Biochemist: How does a binder grip a surface where greasy side chains lie among acidic ones and polar backbone groups? That is the problem at this site on a bacterial helix-turn-helix protein.

The target sequence is: MISRRIQAYIKEKGFNQTAIGRKAGLTKMAMSSAMNGKRNLTAEEYVAICNALEVDLDFFTKQEEEVVQ

The starting design, a 94-residue minibinder, is: SMLEEKIVLQLPPVLIMIIEIIEEILVSDPEAKKSLDKLHNILYGVLKAGRLATKEEMEEIKKLYEDAKNSKDPKMQKLARDLKVYIDLVKAAQ

Co-folded model of the target and the binder:
């Protein structure tokens, strides 16, 4: 579920998913498979993606807490 | 402290991902339960409690990290890298 929130955030901000993935050290295929839920992100990858997006590690868990729907 | 509390709030996604990797290993190799069951229980307990691992829990996590990093099994090497992420975050909280 966290990968879905990351994917949505990237899309919302207009970032290039492949470019964010490469900044985090992932190939296009590794980033695409994780963002589409075809595999679980590792903790190592999650931290690298948060660093690439310049957000704290709890950023995507706070989004869940603030959902009102 | 407020710093410790802030770091504790940042740990749940890290713990969840490590737990998921352990569960993937256990699906593909049920015999790994003998070596991973205690770690799995510790991490799940820490996640539910919403706190940092205790000194005793960290000793077990570090022991499994060393075993996993020395394994030739790619799944265990992946687990080792993720355990190191948690170990380093807890160390940063001190």
């Amino acid at each position: 579920m966290i990968s879905r929130r990351i994917q949505a955030y990237i899309k919302e901000k207009g970032f290039n998913q492949t470019a964010i993935g490469r900044k985090a050290g992932l190939t296009k295929m590794a980033m695409s498979s994780a963002m589409n839920g075809k595999r679980n992100l590792t903790a190592e990858e999650y931290v690298a993606i948060c660093n690439a997006l310049e957000v704290d590690l709890d950023f995507f868990t706070k989004q869940e807490e603030e959902v009102v729907q | 402290s407020m710093l410790e509390e802030k770091i504790v709030l940042q740990l749940p996604p890290v713990l969840i991902m490590i737990i998921e990797i352990i569960e993937e290993i256990l699906v593909s190799d049920p015999e790994a339960k003998k070596s991973l069951d205690k770690l799995h229980n510790i991490l799940y307990g820490v996640l539910k409690a919403g706190r940092l691992a205790t000194k005793e829990e960290m000793e077990e996590i570090k022991k499994l990290y060393e075993d996993a990093k020395n394994s030739k099994d790619p799944k265990m090497q992946k687990l080792a890298r993720d355990l190191k992420v948690y170990i380093d975050l807890v160390k940063a909280a001190q």

Structural biologist: The binder meets it with helices 1 and 4. Every structure and every effect on binding here comes from computation, not measurement.

Biochemist: The first candidate changes binder Lys78 to Glu. The lysine, in helix 4, rests against target Thr42.

Structural biologist: Predicted affinity falls, and the starting design remains the running best. The glutamate has no reliable modelled placement, but repulsion from target Glu44 is a plausible cause.

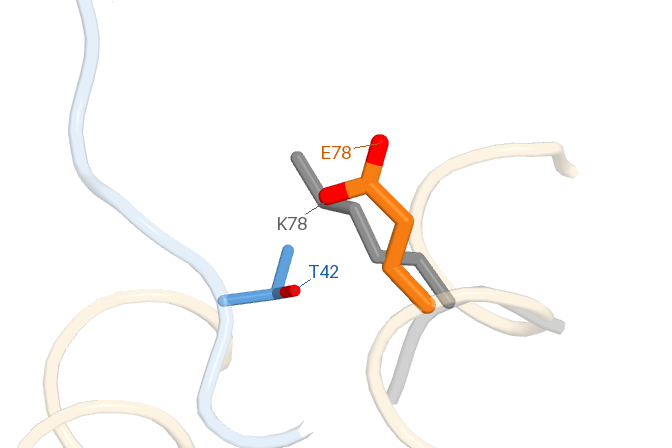
Lys78 to Glu, overlaid on the earlier design's pose by target Thr42, with the old side chain gray, the new one orange and target residues blue. Throughout, dashed lines are the polar contacts of just the one model drawn; the description keeps to bonds found in a majority of the models.

Biochemist: What about Pro12 to Lys in binder helix 1? The proline makes no consistent contact with the target.

Structural biologist: Predicted affinity rises sharply, making this the running best. Lys12 has no consistent contact either, but binder Lys6 gains a salt bridge to target Asp58, while also nearing the like-charged target Lys62. Proline lacks the amide hydrogen that helices use, so replacing it may let helix 1 settle better.

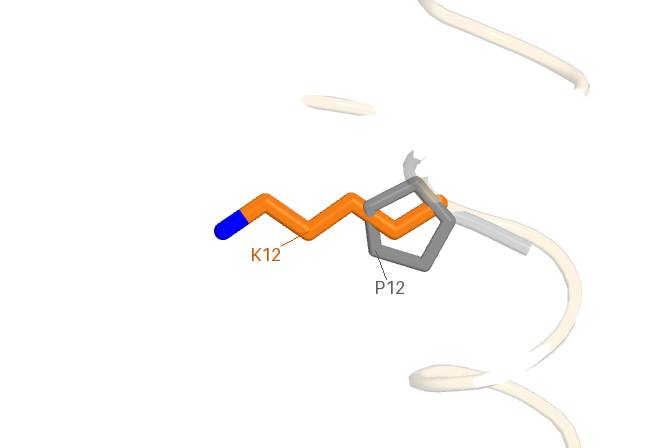
Pro12 to Lys, with no target residue near enough to draw.

Biochemist: Binder Arg81, in helix 4, lies against target Glu44 and forms a salt bridge with it. Suppose we change Arg81 to Glu?

Structural biologist: Predicted affinity falls, so Arg81 stays. Like charges now face each other, which probably explains it. Binder Ile21 also loses target Thr42, and binder Glu24 loses its hydrogen bond to target Asn40.

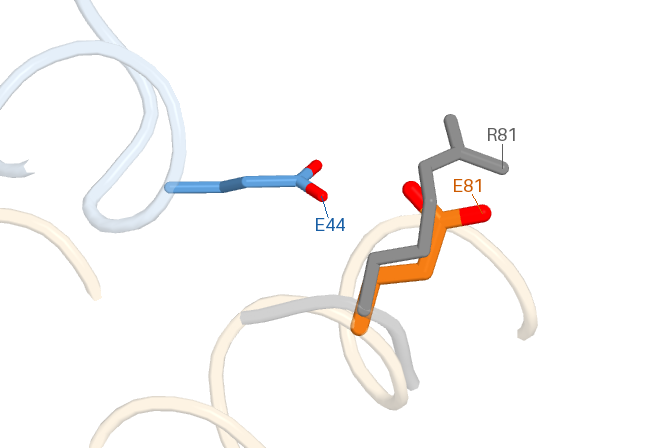
Arg81 to Glu, beside target Glu44.

Biochemist: And Ile21 to Phe, where the binder's isoleucine touches target Thr42?

Structural biologist: Predicted affinity holds about level, and Ile21 is retained. The ring finds no lasting partner. Binder Met17 loses target Leu41, while binder Ile18 and Val85 gain target Ala43 and Val47, respectively, so the shifts may cancel.

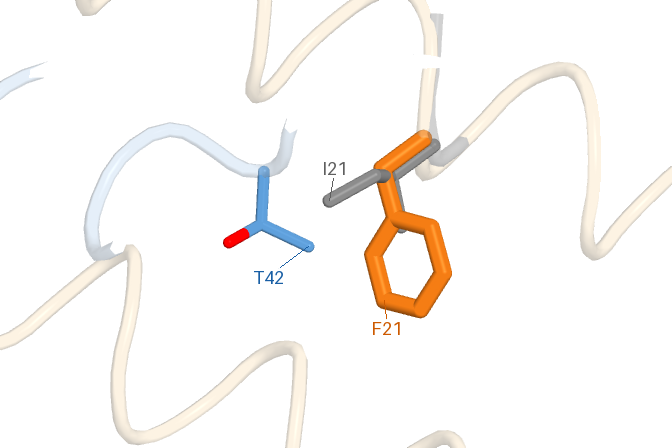
Ile21 to Phe, near target Thr42.

Biochemist: Binder Leu89, in helix 4, meets target Leu57. How does Leu89 to Phe fare?

Structural biologist: There is little difference in predicted affinity, so the leucine stays. Phenylalanine touches the same target residue, suggesting that either hydrophobic side chain covers it adequately.

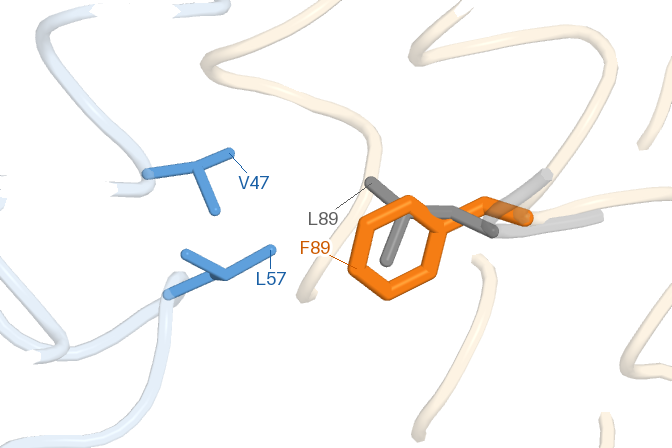
Leu89 to Phe, with target Val47 and Leu57.

Biochemist: Now Lys6 to Leu together with Arg81 to Asp. In the running best, Lys6 pairs with target Asp56 and Asp58, near target Lys62, and Arg81 pairs with target Glu44.

Structural biologist: Predicted affinity falls, and neither change is kept. Leu6 makes no consistent contact, and Asp81 sets a negative charge beside target Glu44. The result fits a preference for positive partners at these acids, though the cost cannot be divided between the changes.

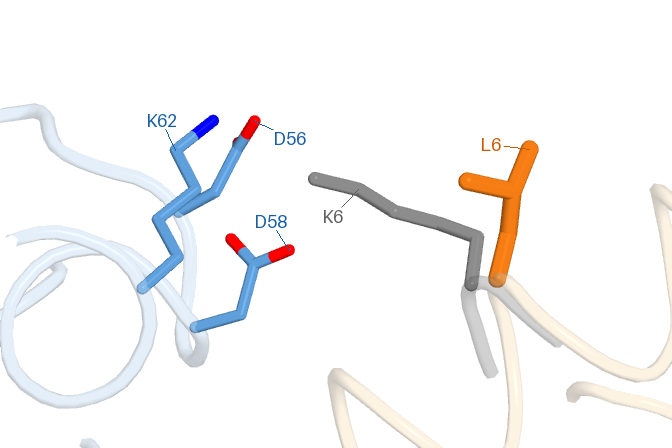
Lys6 to Leu, with target Asp56, Asp58 and Lys62.

Biochemist: Another candidate combines Ile21 to Asn with Lys78 to Gln. Both original binder residues contact target Thr42.

Structural biologist: Predicted affinity rises, and the pair enters the running best. Asn21 hydrogen-bonds to the backbone of target Leu41, while Gln78 keeps target Thr42 and hydrogen-bonds to target Glu44. Binder Ile18 and Val85 pick up target Ala43 and Val47, although binder Asp82 now lies near the like charge of target Glu44. Amides may suit this polar stretch, but neither change can claim the credit alone.

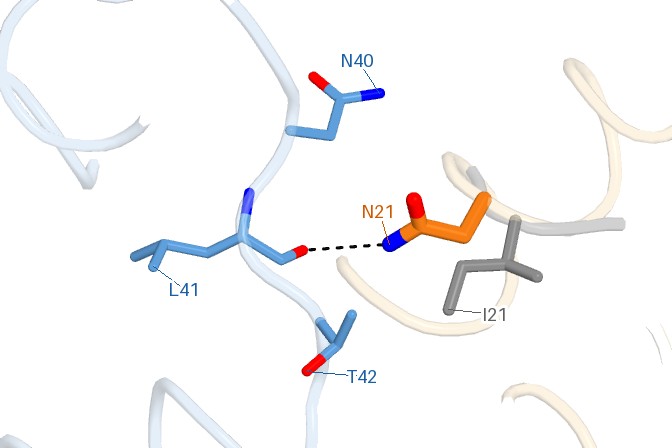
Ile21 to Asn, with target Asn40, Leu41 and Thr42.

Biochemist: Binder Glu20 only grazes target Asn40. What happens with Glu20 to Gly?

Structural biologist: Predicted affinity is essentially unchanged, and Glu20 stays. Glycine is just as marginal a neighbour, and binder Met17 loses target Thr42. The glutamate side chain apparently contributes little.

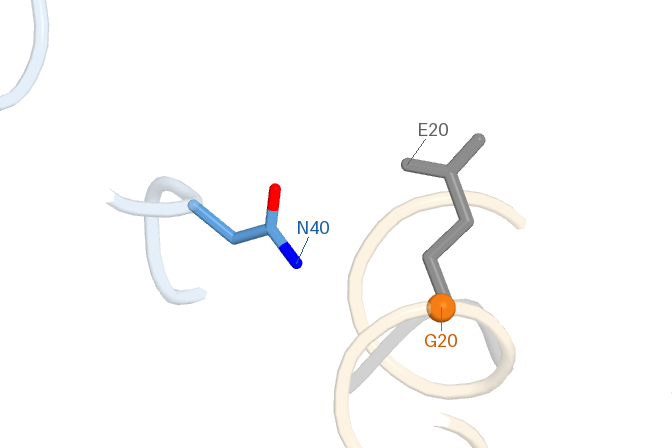
Glu20 to Gly, near target Asn40.

Biochemist: Then Met17 to Leu. This helix 1 methionine sits among target Ile2, Leu41, Thr42, Ala43 and Tyr46.

Structural biologist: Predicted affinity rises, so Leu17 joins the running best. It touches the same residues. Binder Gln10 now lies against target Asp56 and hydrogen-bonds to it, and binder Ile16 reaches target Ile2, although binder Val85 loses target Val47. The branched, less flexible leucine may fit this largely hydrophobic patch more snugly and seat the helix better.

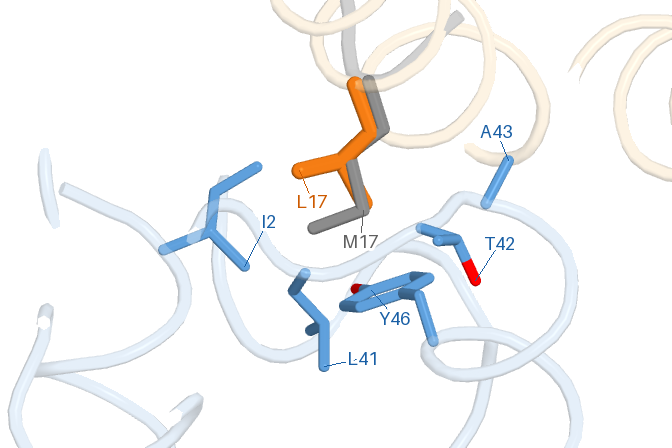
Met17 to Leu, among target Ile2, Leu41, Thr42, Ala43 and Tyr46.

Biochemist: What of Leu9 to Met? The binder's leucine skims target Asp58 and Thr61.

Structural biologist: Predicted affinity hardly moves, and Leu9 remains. Methionine brushes those residues and target Glu65, probably too lightly to matter.

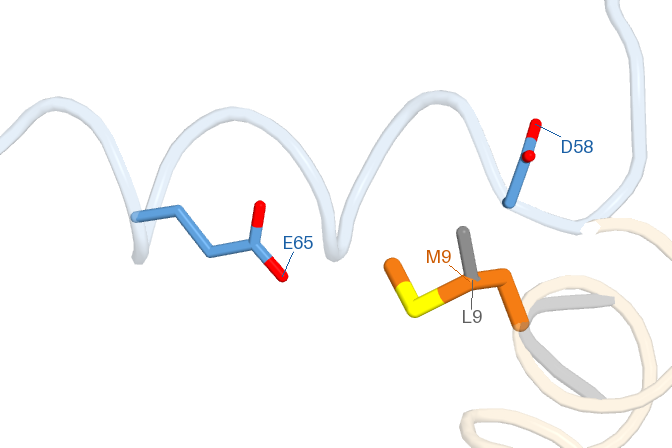
Leu9 to Met, with target Asp58 and Glu65.

Biochemist: Binder Asp82, in helix 4, touches target Thr42 and Ala43 and hydrogen-bonds to the backbone of target Ala43 and Glu44, close to that glutamate's charge. How about Asp82 to His?

Structural biologist: Predicted affinity falls, so Asp82 stays. Histidine still touches target Thr42 and Ala43, but the backbone hydrogen bonds disappear. Binder Val85 gains target Ala43, while binder Leu17, Ile18 and Asn21 each lose a contact. Aspartate probably caps the start of a target helix, accepting hydrogen bonds from its free amide groups, and that seems to outweigh the nearby repulsion.

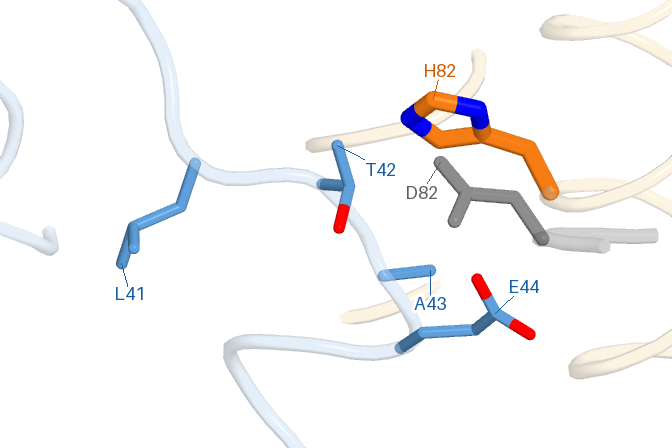
Asp82 to His, with target Leu41, Thr42, Ala43 and Glu44.

Biochemist: In the running best, binder Glu24 makes only glancing contact with target Asn40. What does Glu24 to Ala do?

Structural biologist: It leaves predicted affinity about where it is, and is not kept. Alanine also just skirts target Asn40, so this position looks peripheral.

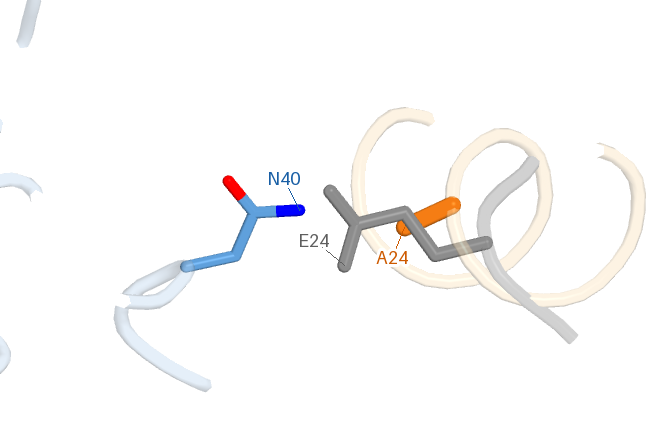
Glu24 to Ala, near target Asn40.

Biochemist: And Glu24 to Asp with Lys75 to Asn? Glu24 has that faint contact, and binder Lys75, in helix 4, has no regular target partner.

Structural biologist: Predicted affinity stays much the same, so the running best stands. Asp24 hydrogen-bonds to target Asn40, Asn75 stays unengaged, and binder Lys12 forms a salt bridge with target Glu65. Such bonds may gain little if they merely replace bonds to water.

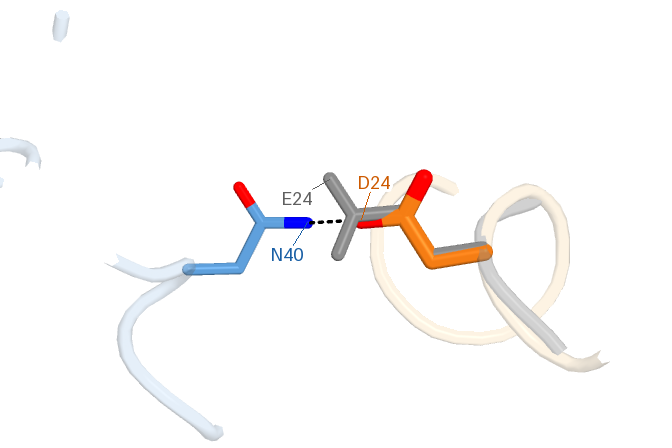
Glu24 to Asp, beside target Asn40.

Biochemist: Consider Glu20 to Met with Asn21 to Tyr. Glu20 grazes target Asn40, and Asn21 bonds to the backbone of target Leu41.

Structural biologist: No clear shift in predicted affinity follows, and neither is adopted. Met20 settles against target Asn40 and binder Val85 regains target Val47. Tyr21 has no lasting contact, binder Gln10 loses target Asp56, and binder Ile16 loses target Ile2. Gains may offset losses, or the Asn21 bond may be dispensable.

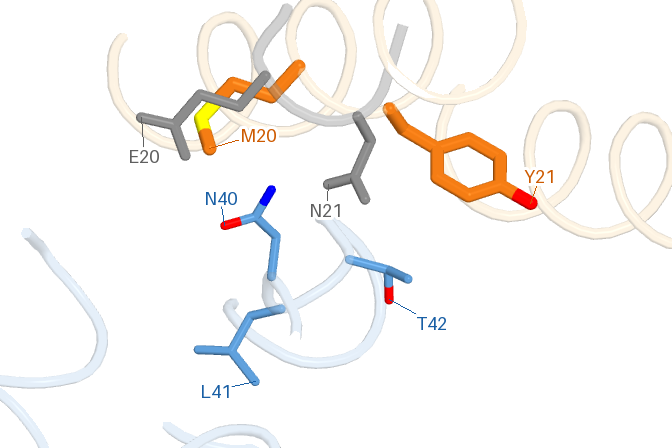
Asn21 to Tyr and Glu20 to Met, with target Asn40, Leu41 and Thr42.

Biochemist: What about Gln78 to Lys, restoring the binder's original residue? The glutamine touches target Thr42 and hydrogen-bonds to target Glu44.

Structural biologist: Predicted affinity is about equal, and Gln78 stays. Lysine keeps the Thr42 contact without the hydrogen bond, so that bond seems to add little. This hints that Asn21 matters more in their joint gain, although Leu17 now makes the background different.

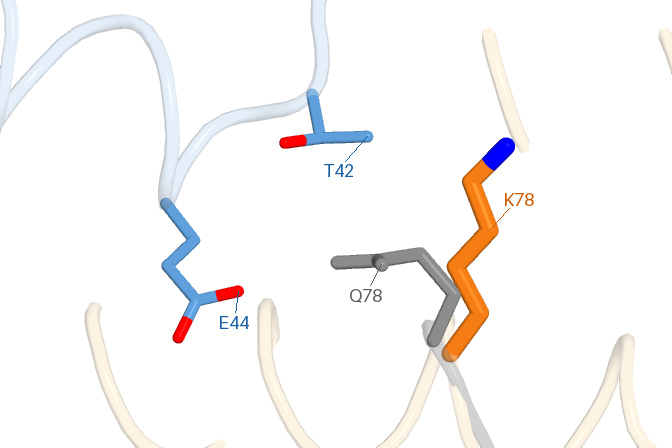
Gln78 to Lys, with target Thr42 and Glu44.

Biochemist: Take Asp82 to Tyr, replacing the binder aspartate that touches target Thr42 and Ala43 and bonds to the backbone of target Ala43 and Glu44.

Structural biologist: Predicted affinity falls steeply, and Asp82 is retained. The tyrosine cannot be placed with confidence, so its contacts are unknown. As with histidine, a ring probably cannot reproduce the carboxylate's bonds, and this larger one may also crowd the site.

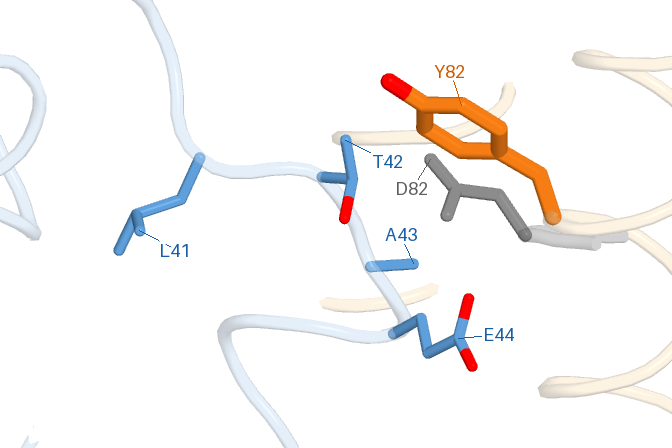
Asp82 to Tyr, with target Leu41, Thr42, Ala43 and Glu44.

Biochemist: And Ile18 to Met? The binder's isoleucine, in helix 1, rests on target Ala43.

Structural biologist: Predicted affinity shows no real change, so Ile18 stays. Methionine only brushes the alanine, suggesting that close contact here is not essential.

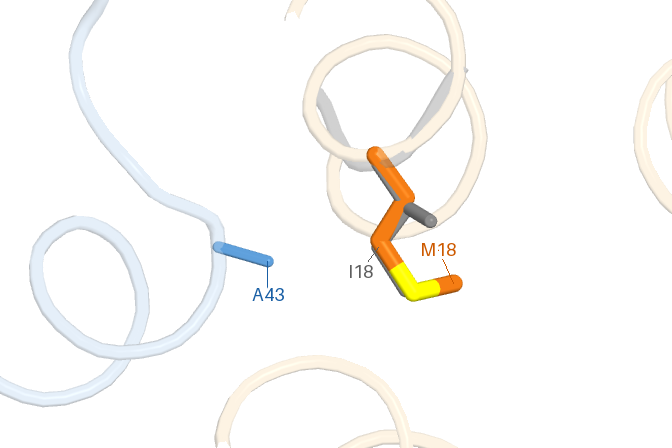
Ile18 to Met, near target Ala43.

Biochemist: Which design is best overall?

Structural biologist: The one carrying Pro12 to Lys, Met17 to Leu, Ile21 to Asn and Lys78 to Gln. Its predicted affinity is far above the starting design's, and its interface is modelled with confidence.

Its sequence is: SMLEEKIVLQLKPVLILIIENIEEILVSDPEAKKSLDKLHNILYGVLKAGRLATKEEMEEIKKLYEDAKNSKDPKMQQLARDLKVYIDLVKAAQ

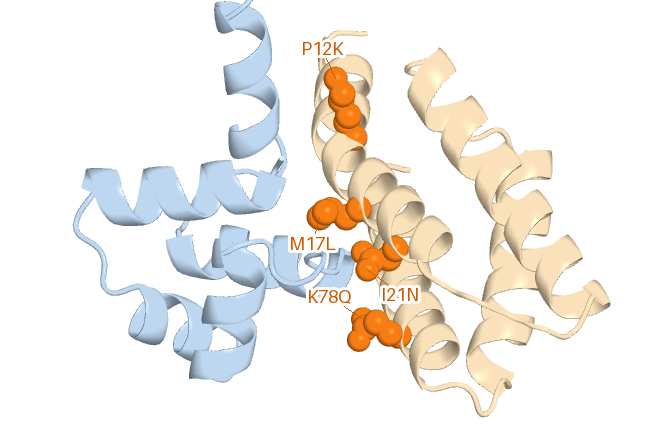
The final complex, with the target pale blue, the binder pale orange and side chains that differ from the start as orange spheres.

Biochemist: So what does this target want from a binder?

Structural biologist: The predictions favor a hydrophobic centre with well-placed polar partners around it. Binder Leu17 fills the patch around target Ile2, Leu41, Ala43 and Tyr46, flanked by binder Pro13, Ile16 and Ile18, while leucine or phenylalanine at binder position 89 covers target Leu57. Aspartate is preferred at binder position 82, bonding to the backbone of target Ala43 and Glu44. Binder Arg81 complements target Glu44, and binder Lys6 and Gln10 engage the target's aspartates. Asparagine at binder position 21, with glutamine or lysine at 78, suits the loop around target Thr42.

On the binder, the predictions argue against acids at 78 and 81, histidine or tyrosine at 82, and proline rather than lysine at 12, even though that proline makes no consistent contact. The changes tried at 9, 20 and 24, on the fringe, make little predicted difference.